# Reading edits to a minibinder against a SnoaL-like domain-containing protein

The target, a SnoaL-like domain-containing protein: MSVIEAYNEAWDSGNVEALENIIHDDCVFNPHVGGITMSKSDILGFVMSGNTPTSEHNRILFENDEVGVAHSIVHFANDSDSEAVMSFMRFKDGQIISMETGATPLSDDYKLIGSDD

The starting 94-residue minibinder: SKKKLKASLEFDEEIPEDYVAVVFLDKKGELHINLYDQKKYVTKPATVTFYDEDGNEISEEEVKAALKKAKARAKAKAKKKGKKAEIEFEYDEN

Predicted complex (target, then binder):
């Protein structure tokens, strides 16, 4: 099972123990929400909070021993718009040591290229 | 049997309206206390005071020892006023 596959499975099931083994202790996550970074502690605590989003249509666009790129549709636990999310990951010793995301909101107020508005 | 611990938290900023407090030990034995809301907001207390179920103040080291033995991770809703919150969390003592 790839690191990205293991991460997605652990995240979607809220399996904190698995995430502790998949995420490097020095991990830094730069989410597409500007102005914040999240440590391993922040990620684990967020999953435990029960406010974690779910994902579907998960695709691994690239993965080797050093880097991974994934895409998914993410649904939030609140009234926030769902997002198409692109993730860039770096690996060290088979663990995620950095993660960065970019996202496009899937909302009626967001004008997608080629929309008929 | 279940045991209860309490924490009094003070923050540098006003606490969000909808939040969940999470308390856990990581694999390094470090204690983490964070507030989260539905927007992935992460805030950490500026000061923390811990109490046992009888209301006696206990040290952070006592809390770590209790959580380590129970391998406990806890979440709780916190009562808040401005920059202050109180949480209560439970763990099983074997």
């Amino acid at each position: 099972m790839s690191v990205i596959e293991a991460y997605n499975e652990a995240w979607d099931s809220g399996n904190v123990e698995a995430l502790e083994n998949i995420i490097h202790d020095d991990c830094v996550f730069n989410p597409h929400v500007g102005g914040i970074t999240m440590s391993k502690s922040d990620i684990l605590g967020f999953v435990m909070s029960g406010n974690t989003p779910t994902s579907e249509h998960n695709r691994i666009l690239f993965e080797n021993d050093e880097v991974g790129v994934a895409h998914s549709i993410v649904h939030f636990a609140n009234d926030s718009d769902s997002e198409a999310v692109m993730s860039f990951m770096r690996f060290k010793d088979g663990q995620i040591i950095s993660m960065e995301t970019g996202a496009t909101p899937l909302s009626d107020d967001y004008k997608l290229i080629g929309s008929d508005d | 049997s279940k045991k209860k611990l309490k924490a009094s938290l003070e923050f540098d900023e006003e606490i969000p309206e909808d939040y969940v407090a999470v308390v856990f030990l990581d694999k390094k034995g470090e204690l983490h206390i964070n507030l989260y809301d539905q927007k992935k907001y992460v805030t950490k207390p500026a000061t923390v005071t811990f109490y046992d179920e009888d209301g006696n103040e206990i040290s952070e080291e006592e809390v770590k020892a209790a959580l380590k033995k129970a391998k406990a991770r806890a979440k709780a809703k916190a009562k808040k006023k401005g920059k202050k919150a109180e949480i209560e969390f439970e763990y099983d003592e074997n």

The site centred on a target helix carrying Ser41, Asp42, Gly45, Phe46, Met48 and Ser49. Binder strands 2 and 3 lay against it, while the binder loop after strand 3 reached target Phe76 and Asn78.

All structures and outcomes here were computed, not measured. Each mutant was built on the incumbent, the best design up to that point, and its edits carried forward only if it took over.

## 1. V22Y/D37Y/K44N

V22Y/D37Y/K44N was predicted to bind far more loosely than the starting design. No reliable pose emerged. Binder Val22 had sat against target Met48 and Ser49, where tyrosine may not fit, and binder Lys44 had formed a salt bridge with target Asp42, which neutral asparagine cannot do.

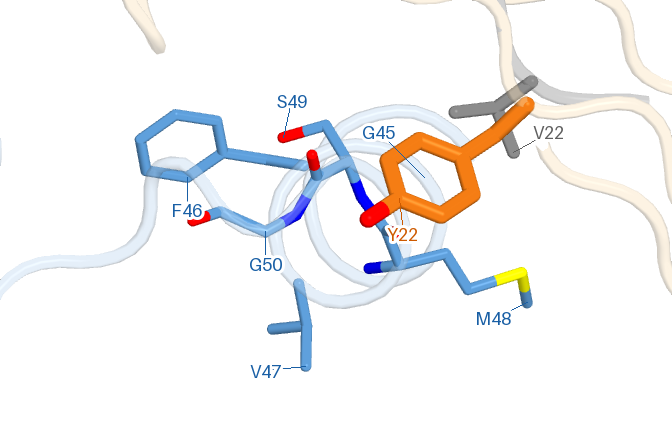
V22Y laid onto the earlier pose near target Met48 and Ser49, with the old side chain gray, the new one orange and target residues blue. Only one of the repeated predictions is pictured each time, with dashes for its possible hydrogen bonds; some don't hold up in repeat predictions, and the text doesn't count them.

## 2. Y19A/Q38K

The Y19A/Q38K form gripped far more tightly in the model and became the incumbent. Binder Lys38 lost glutamine's backbone hydrogen bond to target Asn78 but spread across Asn51, Ala77 and Asn78, while binder Tyr41 picked up target Val33. Position 19 made no lasting contact either way, and neither edit can be credited alone.

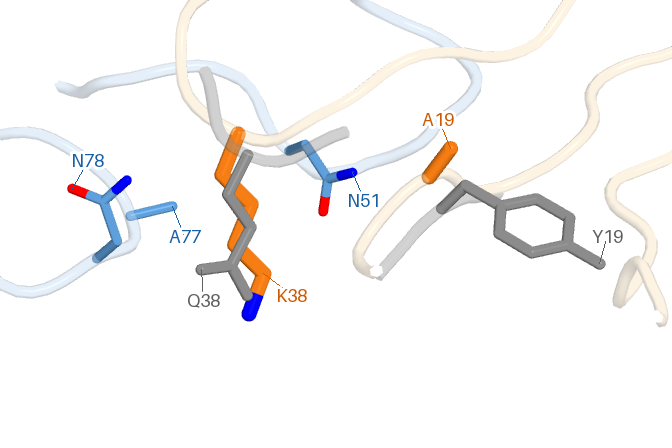
Q38K and Y19A, with target Asn51, Ala77 and Asn78.

## 3. Y36F/K40G

With Y36F/K40G, binding was expected to decrease. Binder Phe36 kept the ring against target Gly45, Phe46 and Ser49, and position 40 stayed marginal, though binder Val42 left target Asp42. The contacts explain little; glycine may have made the loop too flexible.

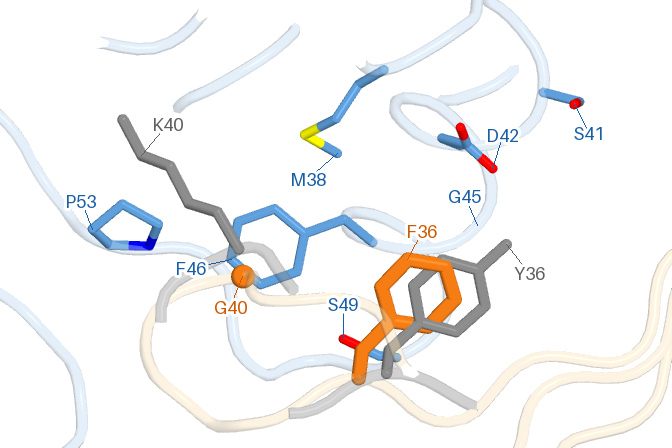
Y36F and K40G, with target Met38, Gly45, Phe46 and Ser49.

## 4. H32V/N34S/K38P

The binder with H32V/N34S/K38P was predicted to outbind the incumbent, and replaced it. Binder Val32 still touched target Ser41, Ser34 gave up a faint contact with target Asp42, and Pro38 kept lysine's partners. Binder Asp18 gained a backbone hydrogen bond to target Asn51, although binder Lys27 and Lys28 lost polar contacts. Proline may have steadied the loop, but its effect was not isolated.

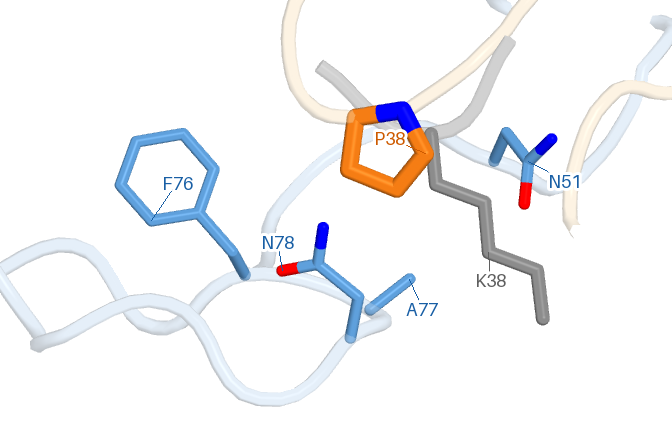
K38P, with target Asn51, Ala77 and Asn78.

## 5. P38Q/R73K

P38Q/R73K came out tighter in the prediction and became the incumbent. Binder Gln38 nestled among target Asn51, Thr52, Pro53, Phe76 and Ala77, hydrogen bonding to the backbones of Thr52 and Ala77. Its amide both donates and accepts hydrogen bonds, which plausibly suits exposed loop backbone. The starting glutamine had lacked these bonds, so context apparently mattered. Binder Lys73 only grazed target Met48, where arginine had rested.

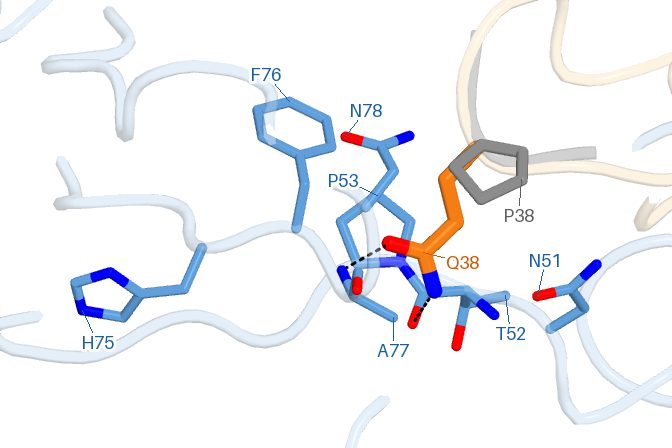
P38Q, with target Thr52, Pro53, Phe76 and Ala77.

## 6. D18E/V20L/F24L

The D18E/V20L/F24L form had a far weaker predicted grip. Binder Phe24 had covered target Ser41, Gly45 and Met48, whereas leucine reached only Met48. A broad ring may better fill the space over a helical glycine. Binder Glu18 also lost the backbone bond to target Asn51, while Leu20 kept valine's partners.

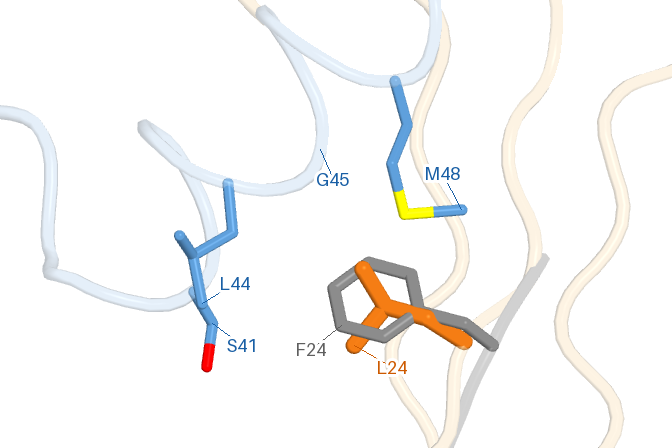
F24L, with target Ser41, Gly45 and Met48.

## 7. V20P/Q38H

Binding was expected to fall sharply with V20P/Q38H. Binder His38 touched target Phe76 and Asn78 but made none of glutamine's hydrogen bonds. Binder Pro20 kept its neighbours, yet proline lacks a backbone NH and may have distorted strand 2; nearby Asp18 lost its bond to target Asn51.

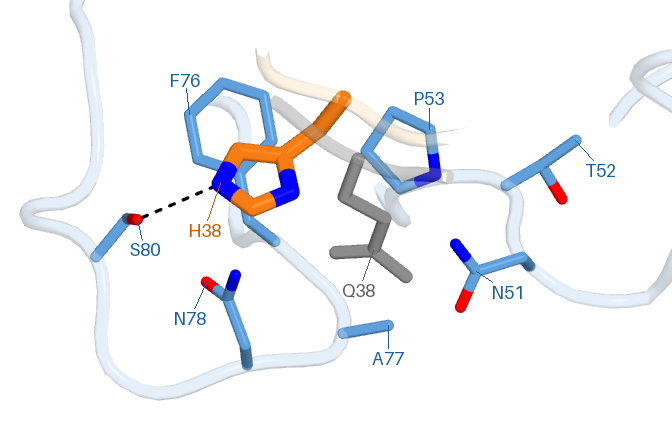
Q38H, with target Thr52, Phe76 and Asn78.

## 8. F24M/Y36A/Q38F

The binder with F24M/Y36A/Q38F was predicted to underperform the incumbent badly. Its pose was too uncertain to read. The edits removed two rings from against the target helix and the amide that bonded to the target loops, and any of these losses could have hurt.

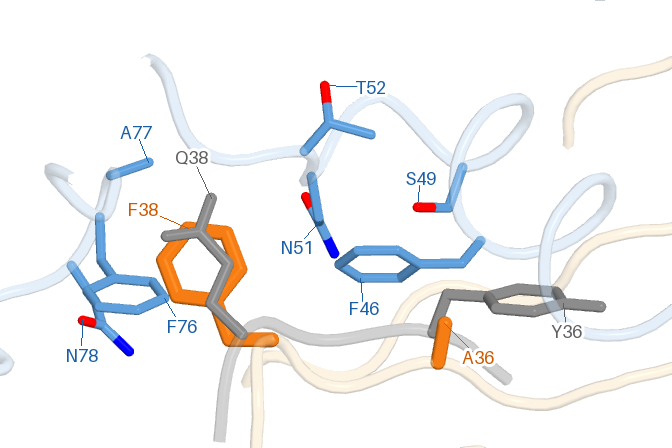
Q38F and Y36A, with target Phe46, Ser49, Thr52 and Ala77.

## 9. K40A/Y41A

K40A/Y41A was computed to be far looser than the incumbent. Binder Tyr41 had covered a hydrophobic patch of target Pro31, Val33, Met38 and Phe46, while alanine merely brushed Ile36. Binder Ala40 reached part of that patch, probably a poor substitute for a ring, and binder Gln38 lost target Thr52 and Pro53.

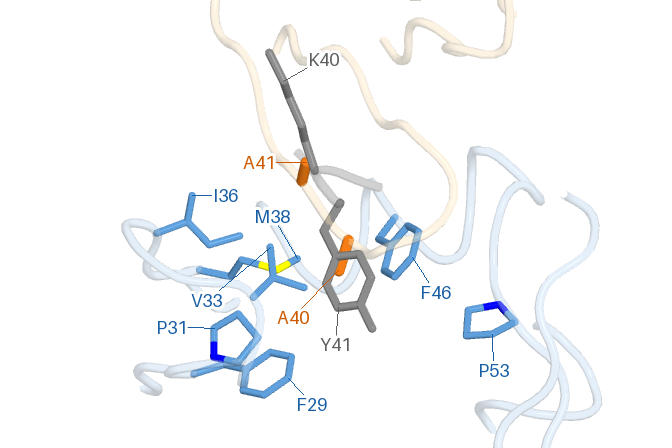
Y41A and K40A, with target Pro31, Val33, Met38 and Phe46.

## 10. V20F/Q38K

The V20F/Q38K form held on far less tightly in the model. It gave no trustworthy pose. Phenylalanine may have crowded target Ser49 and Asn51, where binder Val20 had fitted. Lysine had accompanied a gain in mutant 2, but here it replaced a better-connected glutamine.

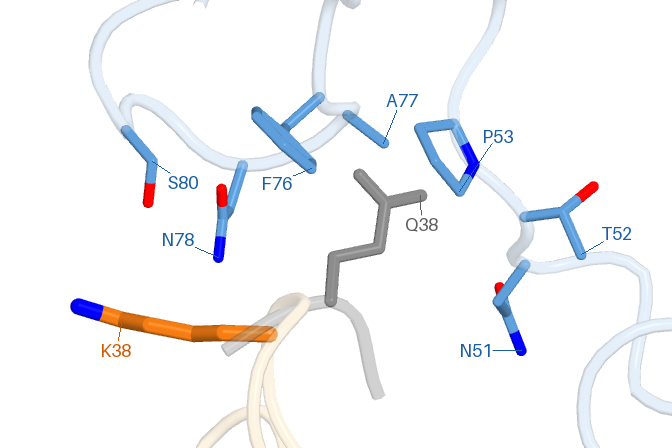
Q38K, with target Asn51, Thr52 and Ala77.

## 11. Y36F/Q38K

With Y36F/Q38K, expected binding dropped steeply. Binder Phe36 preserved tyrosine's contacts, whereas Lys38 shifted to target Phe76 and Ser80 without the backbone bonds. That points toward position 38, although both mutants containing Y36F fell behind, so the hydroxyl may matter too.

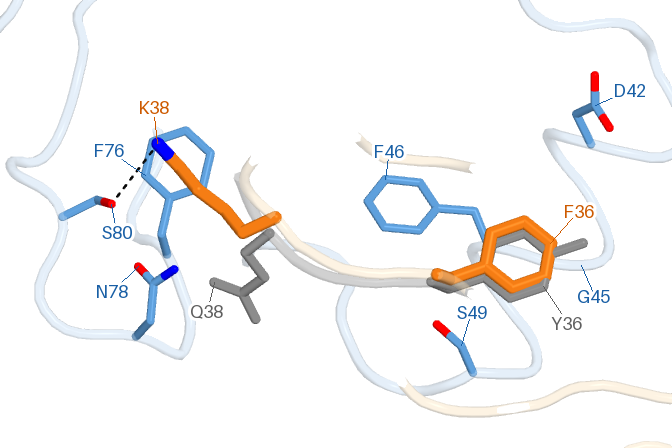
Q38K and Y36F, with target Phe46, Phe76 and Ser80.

## 12. K27A/V42K

The binder with K27A/V42K fell far short of the incumbent in predicted binding. Binder Ala27 lost the salt bridge to target Asp25, while also removing a like charge near target Lys40. Binder Lys42 gained a salt bridge to target Asp42 and a hydrogen bond to the Thr37 backbone. These new polar contacts may not have repaid their desolvation cost and the lost bridge.

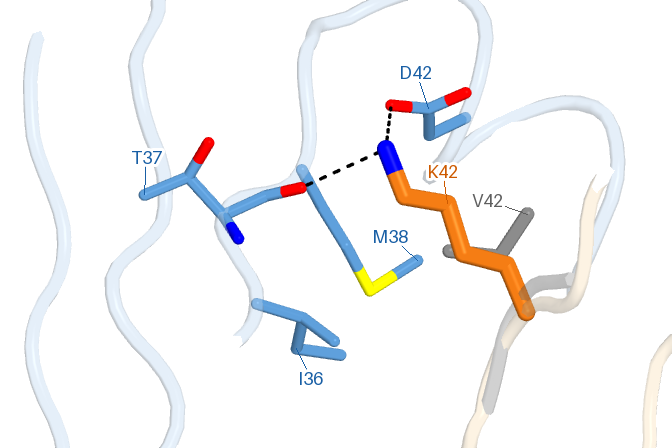
V42K, with target Thr37, Met38 and Asp42.

## 13. V42A/K73N

V42A/K73N was predicted to be much looser. Binder Ala42 kept target Met38 and added Asp42, and binder Asn73 settled against target Met48. The contacts do not explain this drop.

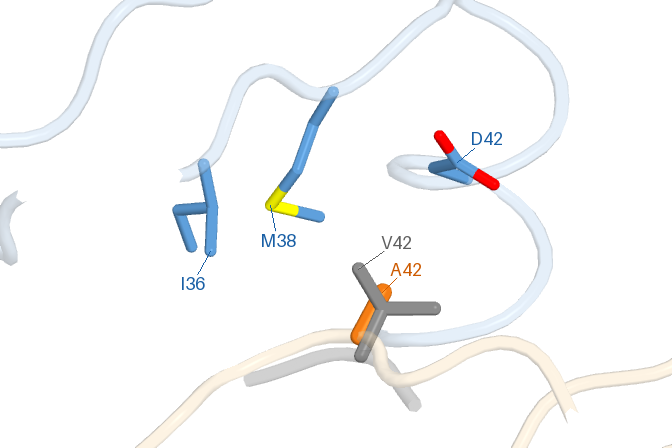
V42A, with target Ile36, Met38 and Asp42.

## 14. K40Y/K75L

The K40Y/K75L form had a far weaker modelled grip. Binder Tyr40 found target His32 and Phe46, but binder Gln38 slipped off target Thr52 and Pro53, suggesting a shifted loop. Binder Leu75 could not reproduce lysine's hydrogen bond to the target Ser49 backbone.

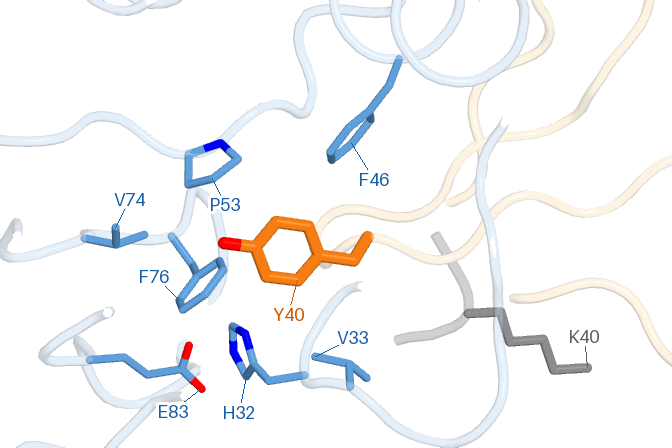
K40Y, with the old binder laid onto the new pose, near target His32 and Phe46.

## 15. F24L/K73H/K75F

Binding was expected to decrease greatly with F24L/K73H/K75F. All three new side chains touched target Met48, but binder Leu24 again lost target Ser41 and Gly45, and Phe75 lacked the bond to target Ser49. Extra packing around the methionine apparently did not compensate.

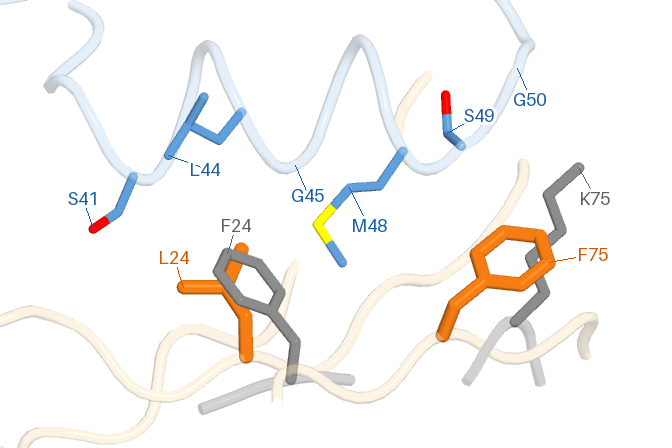
F24L and K75F, with target Ser41, Gly45, Met48 and Ser49.

## 16. F24W/K39N

The binder with F24W/K39N was predicted to trail the incumbent by a wide margin. Binder Trp24 traded target Gly45 for Leu44. Binder Asn39 hydrogen bonded to target Asn78 and Ser80, but neighbouring Gln38 lost target Thr52 and Pro53. Either the larger ring or the new bonds may have displaced the loop.

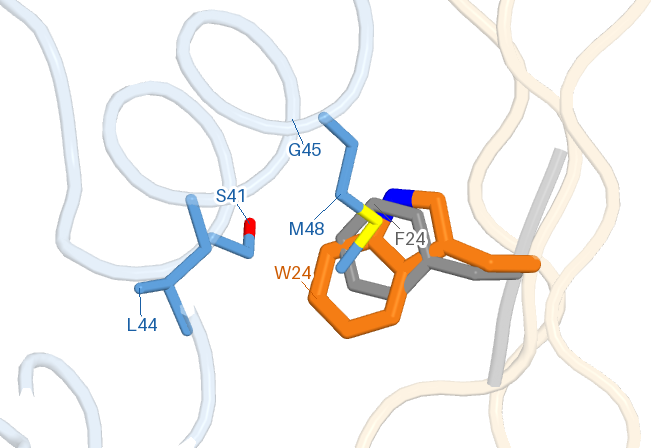
F24W, with target Ser41, Leu44, Gly45 and Met48.

## The best design and what the target wants

Mutant 5 was the best overall, carrying Y19A/H32V/N34S/R73K relative to the start, with position 38 back at glutamine. It was predicted to bind far better than the start, with a confidently modelled interface.

Its sequence: SKKKLKASLEFDEEIPEDAVAVVFLDKKGELVISLYDQKKYVTKPATVTFYDEDGNEISEEEVKAALKKAKAKAKAKAKKKGKKAEIEFEYDEN

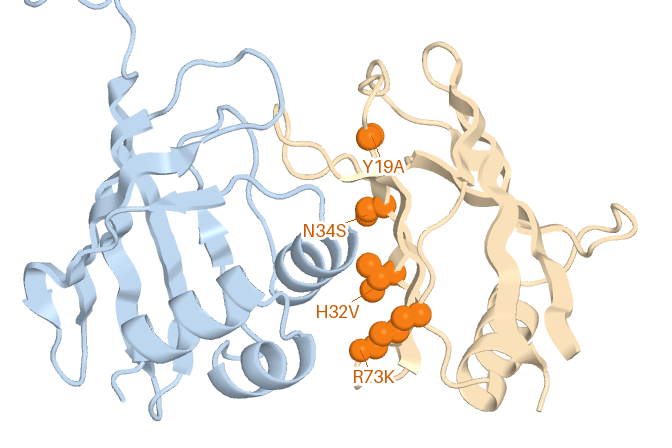
The whole final complex, with the target pale blue, the binder pale orange and side chains that differ from the start as orange spheres.

Edits always came in groups, so each preference is an inference. Against the target helix, the predictions favored compact valines at binder positions 20 and 22, phenylalanine at 24 and tyrosine at 36. In the binder loop, they favored glutamine at 38 to bond with the target Thr52 and Ala77 backbones, tyrosine at 41 on the hydrophobic patch, and valine at 42. Around the edge, they favored binder lysines at 27, 44 and 75, facing target Asp25, Asp42 and the Ser49 backbone respectively.

The predictions argued against bulk at binder positions 20 and 22, resizing the ring at 24, trimming 36 or 41 to alanine, and adding loop contacts at the expense of those made by Gln38.